# Designing a nanobody against a flavin reductase

The target is flavin reductase from an Acidimicrobiia bacterium.

Target sequence: MTVVTSAHGGEASGMTVSAFSSVSMDPPLVLVCLTRGKPTTDLIEGSRRFVVNILAADQQTVSDQFAYLDAEERLFSVAYEQDDTGLPVLDGAVAHLVCRVQRTEEAGDHLIFIGEVESGDVSDGDPLLYYRGAYLG

Starting nanobody, numbered sequentially rather than by an antibody scheme: QVQLQESGGGLVQAGGSLRLSCAASGYTVSTYNSGWYRQAPGKEREFVAAILGQGFINYADSVKGRFTISRDNAKNTVYLQMNSLKPEDTAVYYCAAKFQRKTGLIYWGQGTQVTVSS

Predicted complex (target, then binder):
């Protein structure tokens, strides 16, 4: 499970996203699929930047918060820091990828953001798994 | 020891303004997420506004454009300027603080009553 975070115009938020994939190694590309018209999706469109936070197995509460709280409340209750470009990076994630939007594709009620990975970090730990509507682990 | 003390609540006519203050001690407001929540009788506590430790500001849709959150680092105080008040804004308002960089508890003030008469 991931949380995609972004910031634009003095606002910041994020959204729980299971639709994440690697796309390319050279250049290093990933994709994420977000519902159109959501606050976090609008932040990404405005900034053309996002962070993919790959959640740790003990971060189920974070995953739920970024799925169910109103977008404006989500960052208040969680630990995070800013990357060099000012984007929120969630503490405790097993990895994060700082991305620049390369291309946006419309796909029904979602947007597909293809992002080029500009930097990232990996830590030890088990990722949060989500399978058939339930967290594993 | 973290402590939060709200002030500035009271009775005001619809369309009026109030400014709430939250004096903080035991921490530096610039290293915490600071926020305001409110709770009307018989309702769940709801988010109003936050100023995050690095300066991001978020508002609930119901108050956007009418309320302004700010902080004064020199006074270690967070403010909520409430303009164009409506009877629906009647609630106990709570100051809240969360250390930005660590998992932990949200600290709450005791609350201050805001009553908006029609």
């Amino acid at each position: 499970m991931t949380v995609v975070t972004s910031a634009h115009g003095g606002e910041a938020s994020g959204m729980t996203v299971s639709a994440f994939s690697s796309v390319s190694m050279d250049p290093p590309l990933v994709l994420v699929c977000l519902t159109r018209g959501k606050p976090t999706t609008d932040l990404i469109e405005g900034s053309r930047r996002f962070v993919v936070n790959i959640l740790a197995a003990d971060q189920q509460t974070v995953s739920d918060q970024f799925a169910y709280l109103d977008a404006e409340e989500r960052l208040f209750s969680v630990a995070y820091e800013q990357d060099d470009t000012g984007l929120p990076v969630l503490d405790g994630a097993v990895a994060h990828l700082v991305c620049r939007v390369q291309r946006t594709e419309e796909a029904g009620d979602h947007l597909i953001f293809i992002g080029e990975v500009e930097s990232g970090d990996v830590s030890d730990g088990d990722p949060l798994l989500y399978y058939r509507g339930a967290y594993l682990g | 020891q973290v402590q939060l003390q709200e002030s500035g609540g009271g009775l005001v006519q619809a369309g009026g303004s109030l400014r709430l203050s939250c004096a903080a001690s035991g921490y530096t407001v610039s290293t915490y997420n600071s926020g305001w929540y409110r709770q009307a009788p018989g309702k769940e506590r709801e988010f109003v506004a936050a100023i995050l430790g690095q300066g991001f500001i978020n508002y609930a849709d119901s108050v956007k454009g009418r309320f302004t959150i700010s902080r004064d680092n020199a006074k270690n105080t967070v403010y909520l300027q409430m303009n164009s008040l409506k009877p629906e804004d009647t609630a106990v308002y709570y100051c809240a603080a969360k250390f930005q960089r660590k998992t932990g508890l949200i600290y709450w003030g005791q609350g201050t009553q805001v009553t908006v008469s029609s």

Every structure and every effect on binding described here is computed, not measured.

## The CDR loops around target F76

Problem: What does N33Y+I106N, in CDR1 and CDR3, do to the starting nanobody?

Solution: It is predicted to weaken binding greatly. In the parent, meaning the best design so far, N33 hydrogen-bonds to the backbone of target L75 and F76, and both N33 and I106 rest against that phenylalanine. Tyrosine may crowd this spot, while asparagine at 106 offers less nonpolar surface. The mutant cannot be placed reliably, so both reasons are inferences.

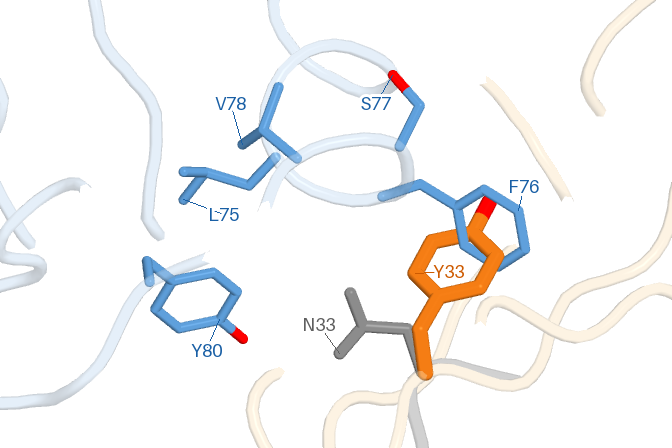
Binder N33Y overlaid on the parent's pose, with the old side chain gray, the new one orange, and target residues including L75 and F76 blue. Dashes in these pictures mark polar contacts in a single prediction; the text follows the consensus of the predictions, so the two can differ.

Problem: How does A96M+Q100Y+I106M, all within CDR3, compare?

Solution: Predicted binding weakens sharply. Binder A96 and I106 originally touch target F76, while Q100 makes a backbone-to-backbone hydrogen bond with target Y80. Longer methionines might overfill the space around F76, but the new contacts are uncertain.

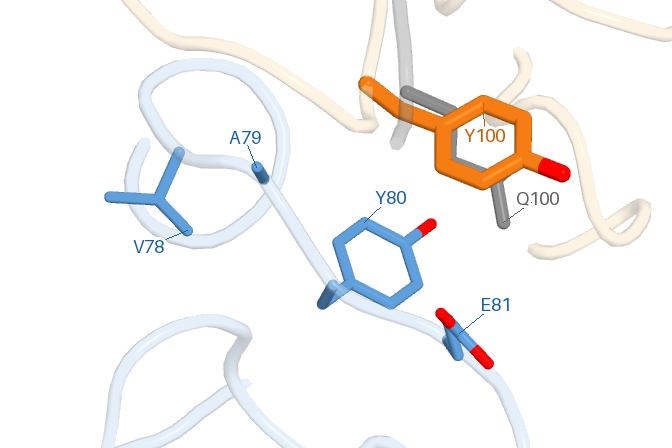
Binder Q100Y beside target V78, A79, Y80 and E81.

Problem: What follows from N33W+L52V+Y59S, across CDR1 and CDR2?

Solution: This mutant is predicted to bind far more weakly, and its position is unresolved. Tryptophan is unlikely to reproduce the backbone bonds made by binder N33. Valine shortens binder L52, which lies against target L75, F76 and Y80, whereas binder Y59 only grazes target E72.

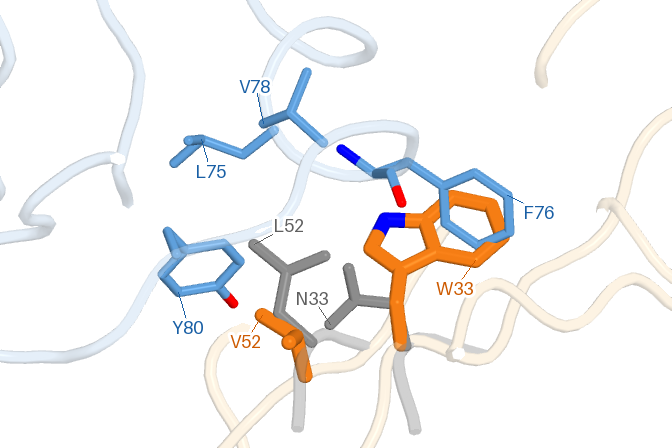
Binder N33W+L52V overlaid on the parent's pose, near target L75, F76 and Y80.

Problem: What about N33L in CDR1 with R101W+T103I in CDR3?

Solution: Together they are expected to weaken binding severely. Leucine is close to asparagine in size, but its side chain cannot hydrogen-bond to the target backbone. Tryptophan removes the salt bridge from binder R101 to target E81, while binder T103 has only a glancing contact with target A79 to lose. Missing polar bonds are a plausible cause, though no dependable pose confirms it.

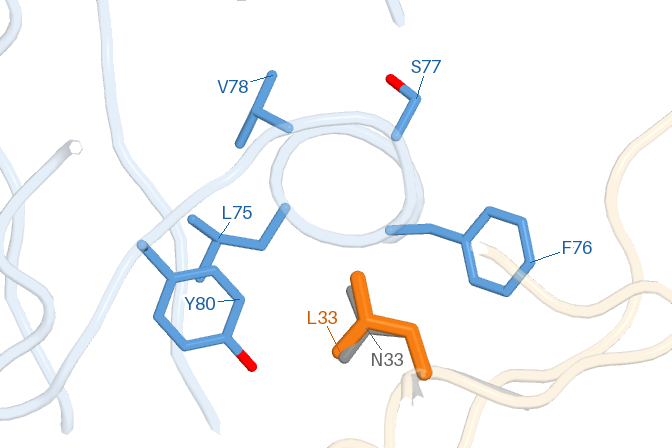
Binder N33L overlaid on the parent's pose, near target L75, F76 and S77.

## CDR2 and its neighbouring loops

Problem: How does S34V+F56Y+Q100I, one change in each CDR, fare?

Solution: It is predicted to strengthen binding and becomes the parent. Binder Y56 keeps the ring's contacts with target A7, A12 and Q82, and trades G10 and E11 for Y80 and P88. Now carrying a hydroxyl, it also hydrogen-bonds to target Q82 and the backbone of G86.

Binder V34 only brushes target F76, as serine did, and I100 loses the backbone bond to target Y80. Elsewhere, binder A50 gains contact with target F76, and binder K98 with target V78. Tyrosine's new bonds are an attractive explanation, but the three changes share the credit.

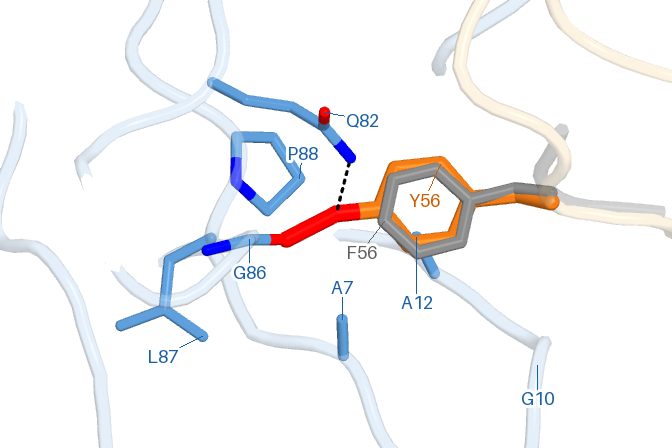
Binder F56Y among target A7, A12, Q82, G86 and P88.

Problem: What does L52V+Y59Q, both in CDR2, do to this parent?

Solution: A large weakening of binding is predicted. Binder V52 still meets target L75 and F76 but no longer reaches Y80, which instead bonds to the backbone of binder G53. Binder Y56 slips from target P88 toward G10 and E11, and position 59 remains peripheral. The shorter side chain at 52 may alter how the loop sits.

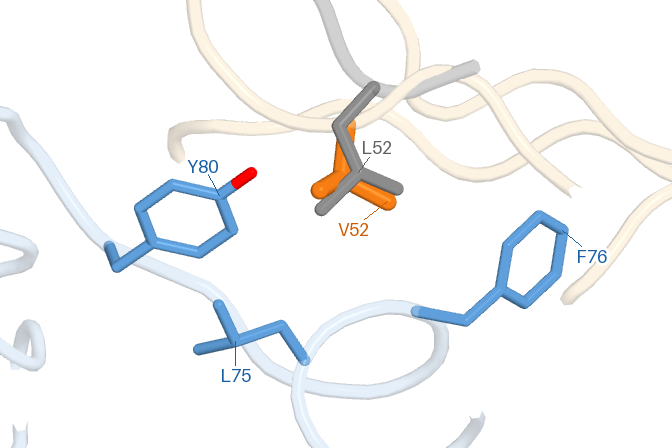
Binder L52V beside target L75, F76 and Y80.

Problem: Where does N58E+I106H, in CDR2 and CDR3, lead?

Solution: Modelled binding becomes much weaker, with no trustworthy arrangement of the complex. The parent's N58 lies against target E72 and bonds to the backbone of target A12 and E72. Glutamate would bring negative charge to an acidic neighbour, and histidine may suit target F76 less well than isoleucine does.

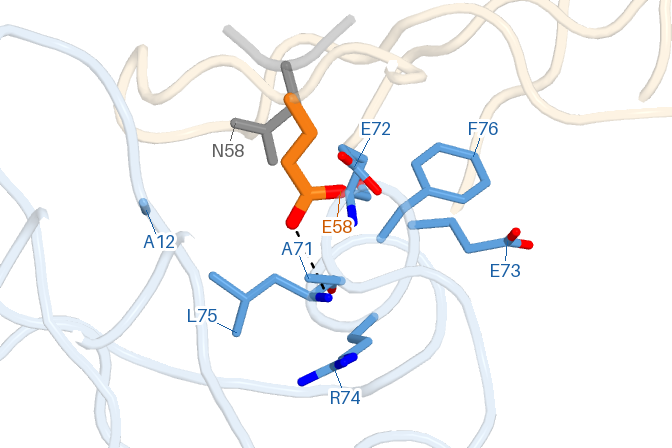
Binder N58E near target A12, E72 and E73.

Problem: What should we expect from Y56Q in CDR2 with A97L in CDR3?

Solution: The pair is predicted to weaken binding markedly. Glutamine can hydrogen-bond, but lacks the broad ring that binder Y56 lays against target A7, A12, Y80, Q82 and P88. Binder A97 scarcely meets target F76, so leucine there might instead disturb the nanobody's own packing. The mutant's contacts remain unclear.

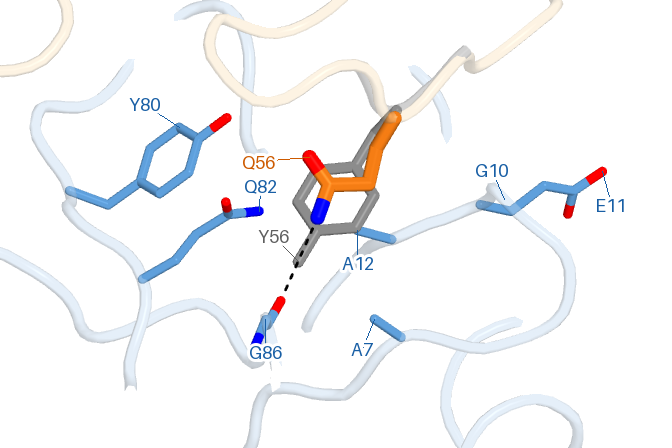
Binder Y56Q near target A7, A12, Y80 and Q82.

Problem: And Y56S+N58H+I100Y, in the same two loops?

Solution: Here too, computed binding is far weaker. Serine removes the ring at 56, histidine replaces the amide that bonds to the target backbone at A12 and E72, and tyrosine adds bulk where binder I100 skims target A79 and Y80. With three changes and no settled pose, the blame cannot be divided.

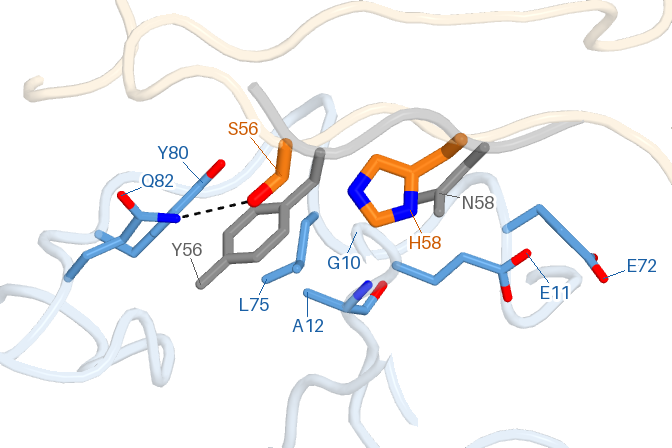
Binder Y56S+N58H near target A12, E72, Y80 and Q82.

Problem: How does N58D in CDR2 behave alongside K102Y in CDR3?

Solution: The combination is predicted to weaken binding greatly, and leaves the pose in doubt. Aspartate keeps the shape of binder N58 but swaps a hydrogen-bond donor for negative charge near target E72. Binder K102 hardly touches target A79, although losing its positive charge could also matter against this acidic surface.

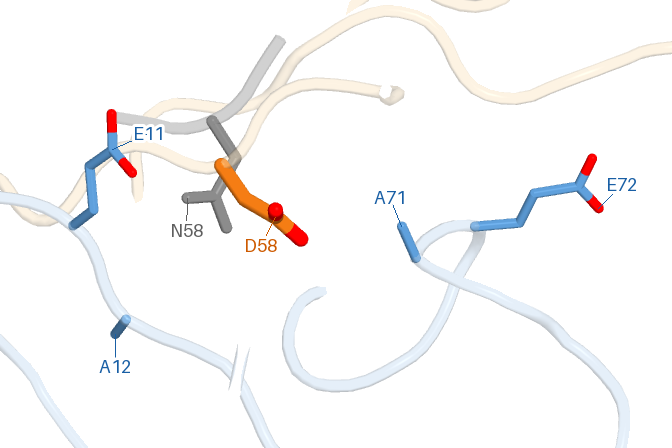
Binder N58D near target E11, A12, A71 and E72.

Problem: What comes of N33Y+K102I, in CDR1 and CDR3?

Solution: Binding is expected to weaken steeply. In this parent, N33 touches target F76 and bonds to its backbone, while K102 sits at the rim. No reliable complex emerges, but a second loss involving N33Y, with a different companion, adds to the suspicion that a ring fits poorly there.

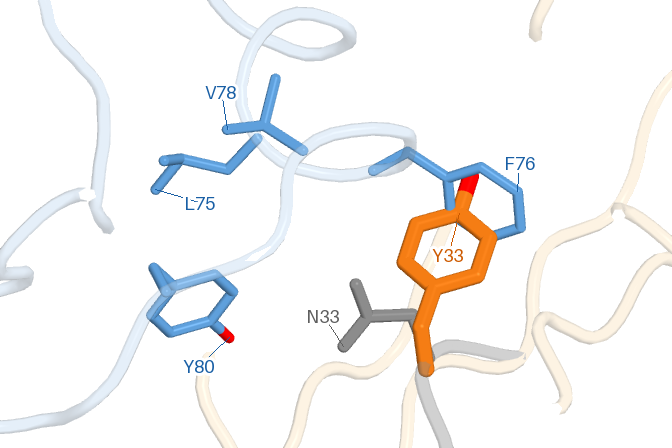
Binder N33Y overlaid on the parent's pose, near target L75, F76, V78 and Y80.

Problem: What happens with L52Q+R101H, in CDR2 and CDR3?

Solution: Predicted binding strengthens, and this mutant becomes the parent. Binder Q52 stays against target L75, gives up leucine's packing with F76 and Y80, and hydrogen-bonds to Y80 and the L75 backbone. Binder H101 holds target E81 by a hydrogen bond in place of the salt bridge, and binder N58 loses its bond to the target E72 backbone. Glutamine may satisfy polar groups that leucine only covered, though neither change is tested alone.

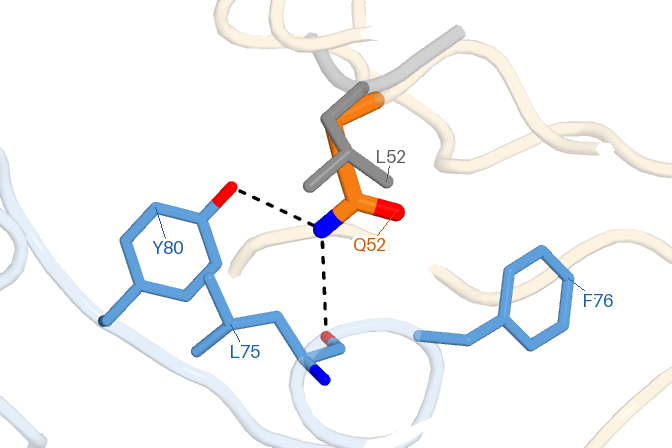
Binder L52Q beside target L75, F76 and Y80.

## CDR1 and CDR3 along target L75 to A79

Problem: How does the parent respond to V34S in CDR1 with K98R+F99D in CDR3?

Solution: These changes are predicted to weaken binding substantially. Binder R98 keeps lysine's contacts with target F76 and S77 and adds a bond to the F76 backbone, but both it and binder T103 let go of target V78. Binder Y56 shifts from target Y80 and P88 to G10 and E11. Position 34 stays marginal and 99 has no steady target contact, so any effect of theirs is probably indirect.

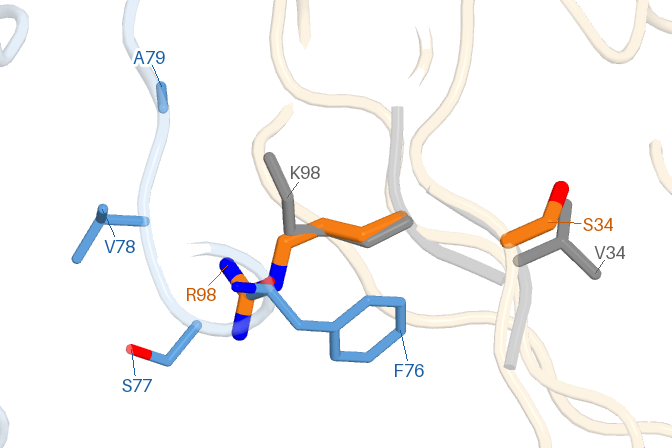
Binder K98R+V34S near target F76, S77, V78 and A79.

Problem: What if K98R is paired with N33S in CDR1?

Solution: The prediction is weaker binding, though the loss is smaller. Binder R98 bonds to the backbone of target L75, F76 and V78, but leaves S77. Binder S33 touches target F76 without asparagine's backbone bond, and binder I106 loses that neighbour. Added hydrogen bonds need not repay what is displaced.

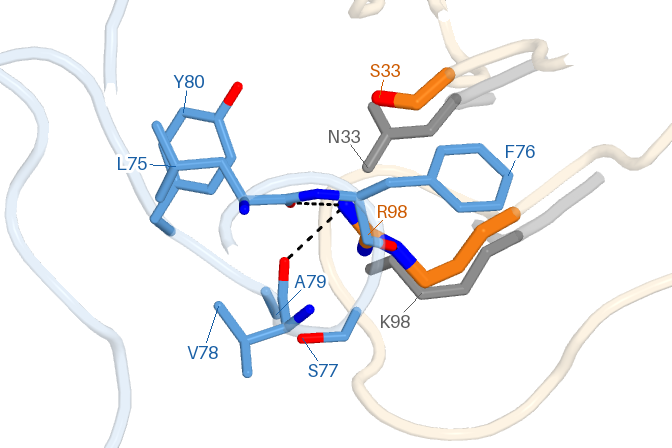
Binder K98R+N33S along target L75 to Y80.

Problem: What is the effect of G35R+I106M, in CDR1 and CDR3?

Solution: Computed binding weakens drastically, and no convincing pose is found. The parent's G35 lies just within reach of target F76, and its I106 presses against it. Arginine in place of glycine may take up room that the target's ring needs, and methionine may contribute too.

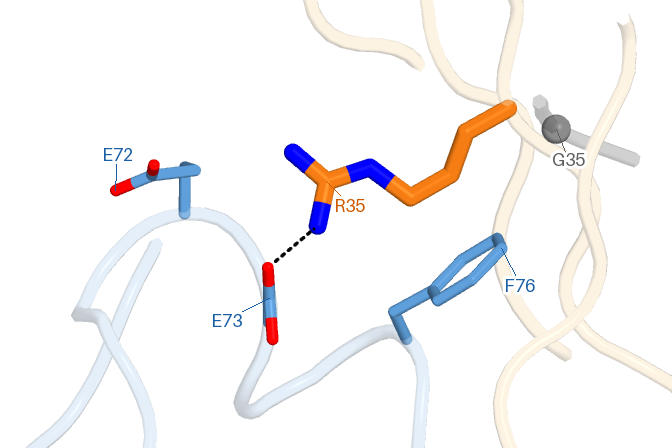
Binder G35R near target E72, E73 and F76.

Problem: What do three serines, N33S+V34S+H101S, do in these loops?

Solution: They are predicted to weaken binding greatly. Serine may be too short to maintain the bonds from binder N33 to the target F76 backbone and from binder H101 to target E81. Binder V34 has little direct contact to lose. The mutant's geometry is too uncertain to say more.

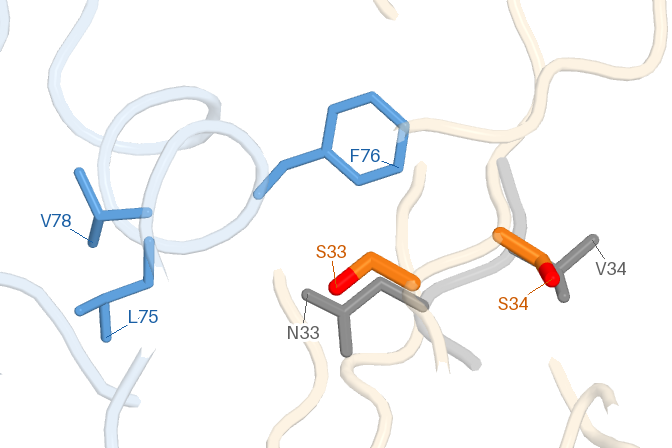
Binder N33S+V34S near target L75, F76 and V78.

## CDR2 and CDR3 around target Y80

Problem: How does Y59Q in CDR2 fare with I100V+I106V in CDR3?

Solution: Much weaker binding is predicted, without a clear placement on the target. Valine trims binder I106 where it meets target F76. Binder Y59 only grazes target E72, as binder I100 does target A79 and Y80, so the contacts do not readily explain so large a loss.

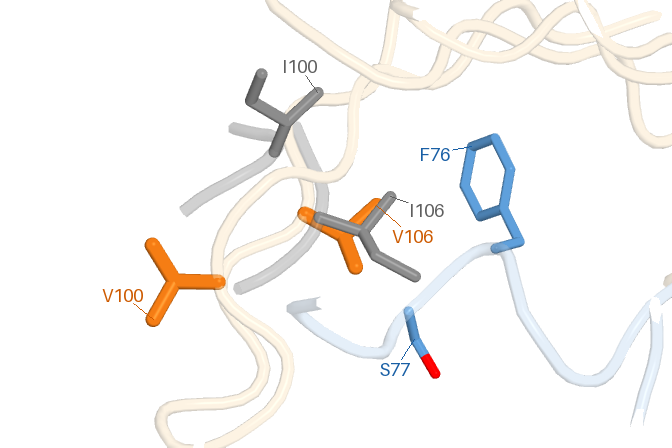
Binder I100V+I106V overlaid on the parent's pose, with target F76 and S77.

Problem: What does Q52L+Y56F+H101R, which restores three starting residues, do?

Solution: It is predicted to weaken binding, so the parent stays. Binder L52 packs against target L75, F76 and Y80 without glutamine's hydrogen bonds, and binder F56 loses the bonds to target Q82 and G86. The backbone bond between binder G104 and target S77 also goes. Binder R101 regains its salt bridge to target E81, and binder N58 its bond to the target E72 backbone, apparently without making up the difference.

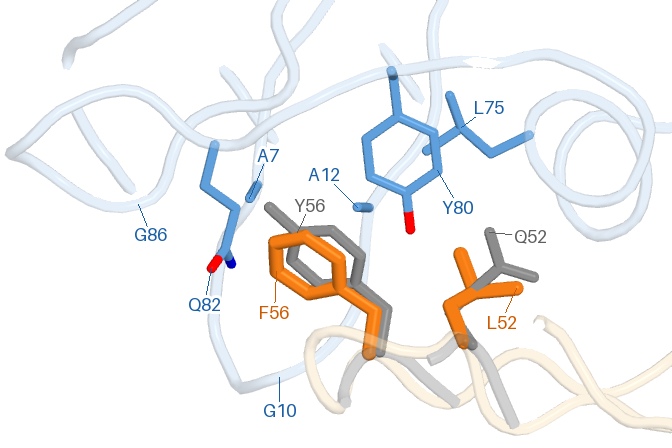
Binder Y56F+Q52L near target L75, Y80, Q82 and G86.

## The whole interface

The best design carries S34V+L52Q+F56Y+Q100I+R101H. It is predicted to bind much more strongly than the starting nanobody, with moderate confidence in the modelled interface.

Final sequence: QVQLQESGGGLVQAGGSLRLSCAASGYTVSTYNVGWYRQAPGKEREFVAAIQGQGYINYADSVKGRFTISRDNAKNTVYLQMNSLKPEDTAVYYCAAKFIHKTGLIYWGQGTQVTVSS

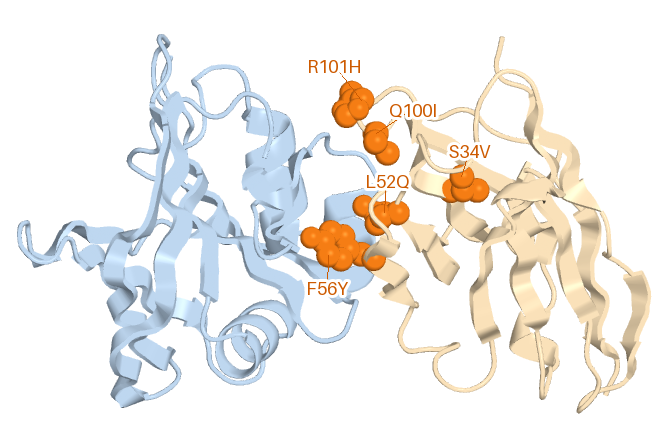
The final complex, with the target pale blue, the binder pale orange and the side chains that differ from the start as orange spheres.

The predictions favor a close fit around target F76, supplied by binder N33, framework Y37, small A50 and A96, and the nonpolar portions of K98 and I106. In CDR2 they favor side chains that both pack and hydrogen-bond: glutamine at 52 and 54 near target Y80, and tyrosine at 56 toward target Q82 and G86. A neutral amide at 58 appears to suit target E72, and histidine at 101 can serve target E81 without a salt bridge. Binder V34 and I100 are retained, though their slight contacts reveal no clear role.

The predictions argue against replacing binder N33 or I106, adding bulk at 35 or 96, shortening 52 to valine, removing the ring at 56, or putting an acid at 58. Every mutant combines changes, so each of these preferences remains an inference.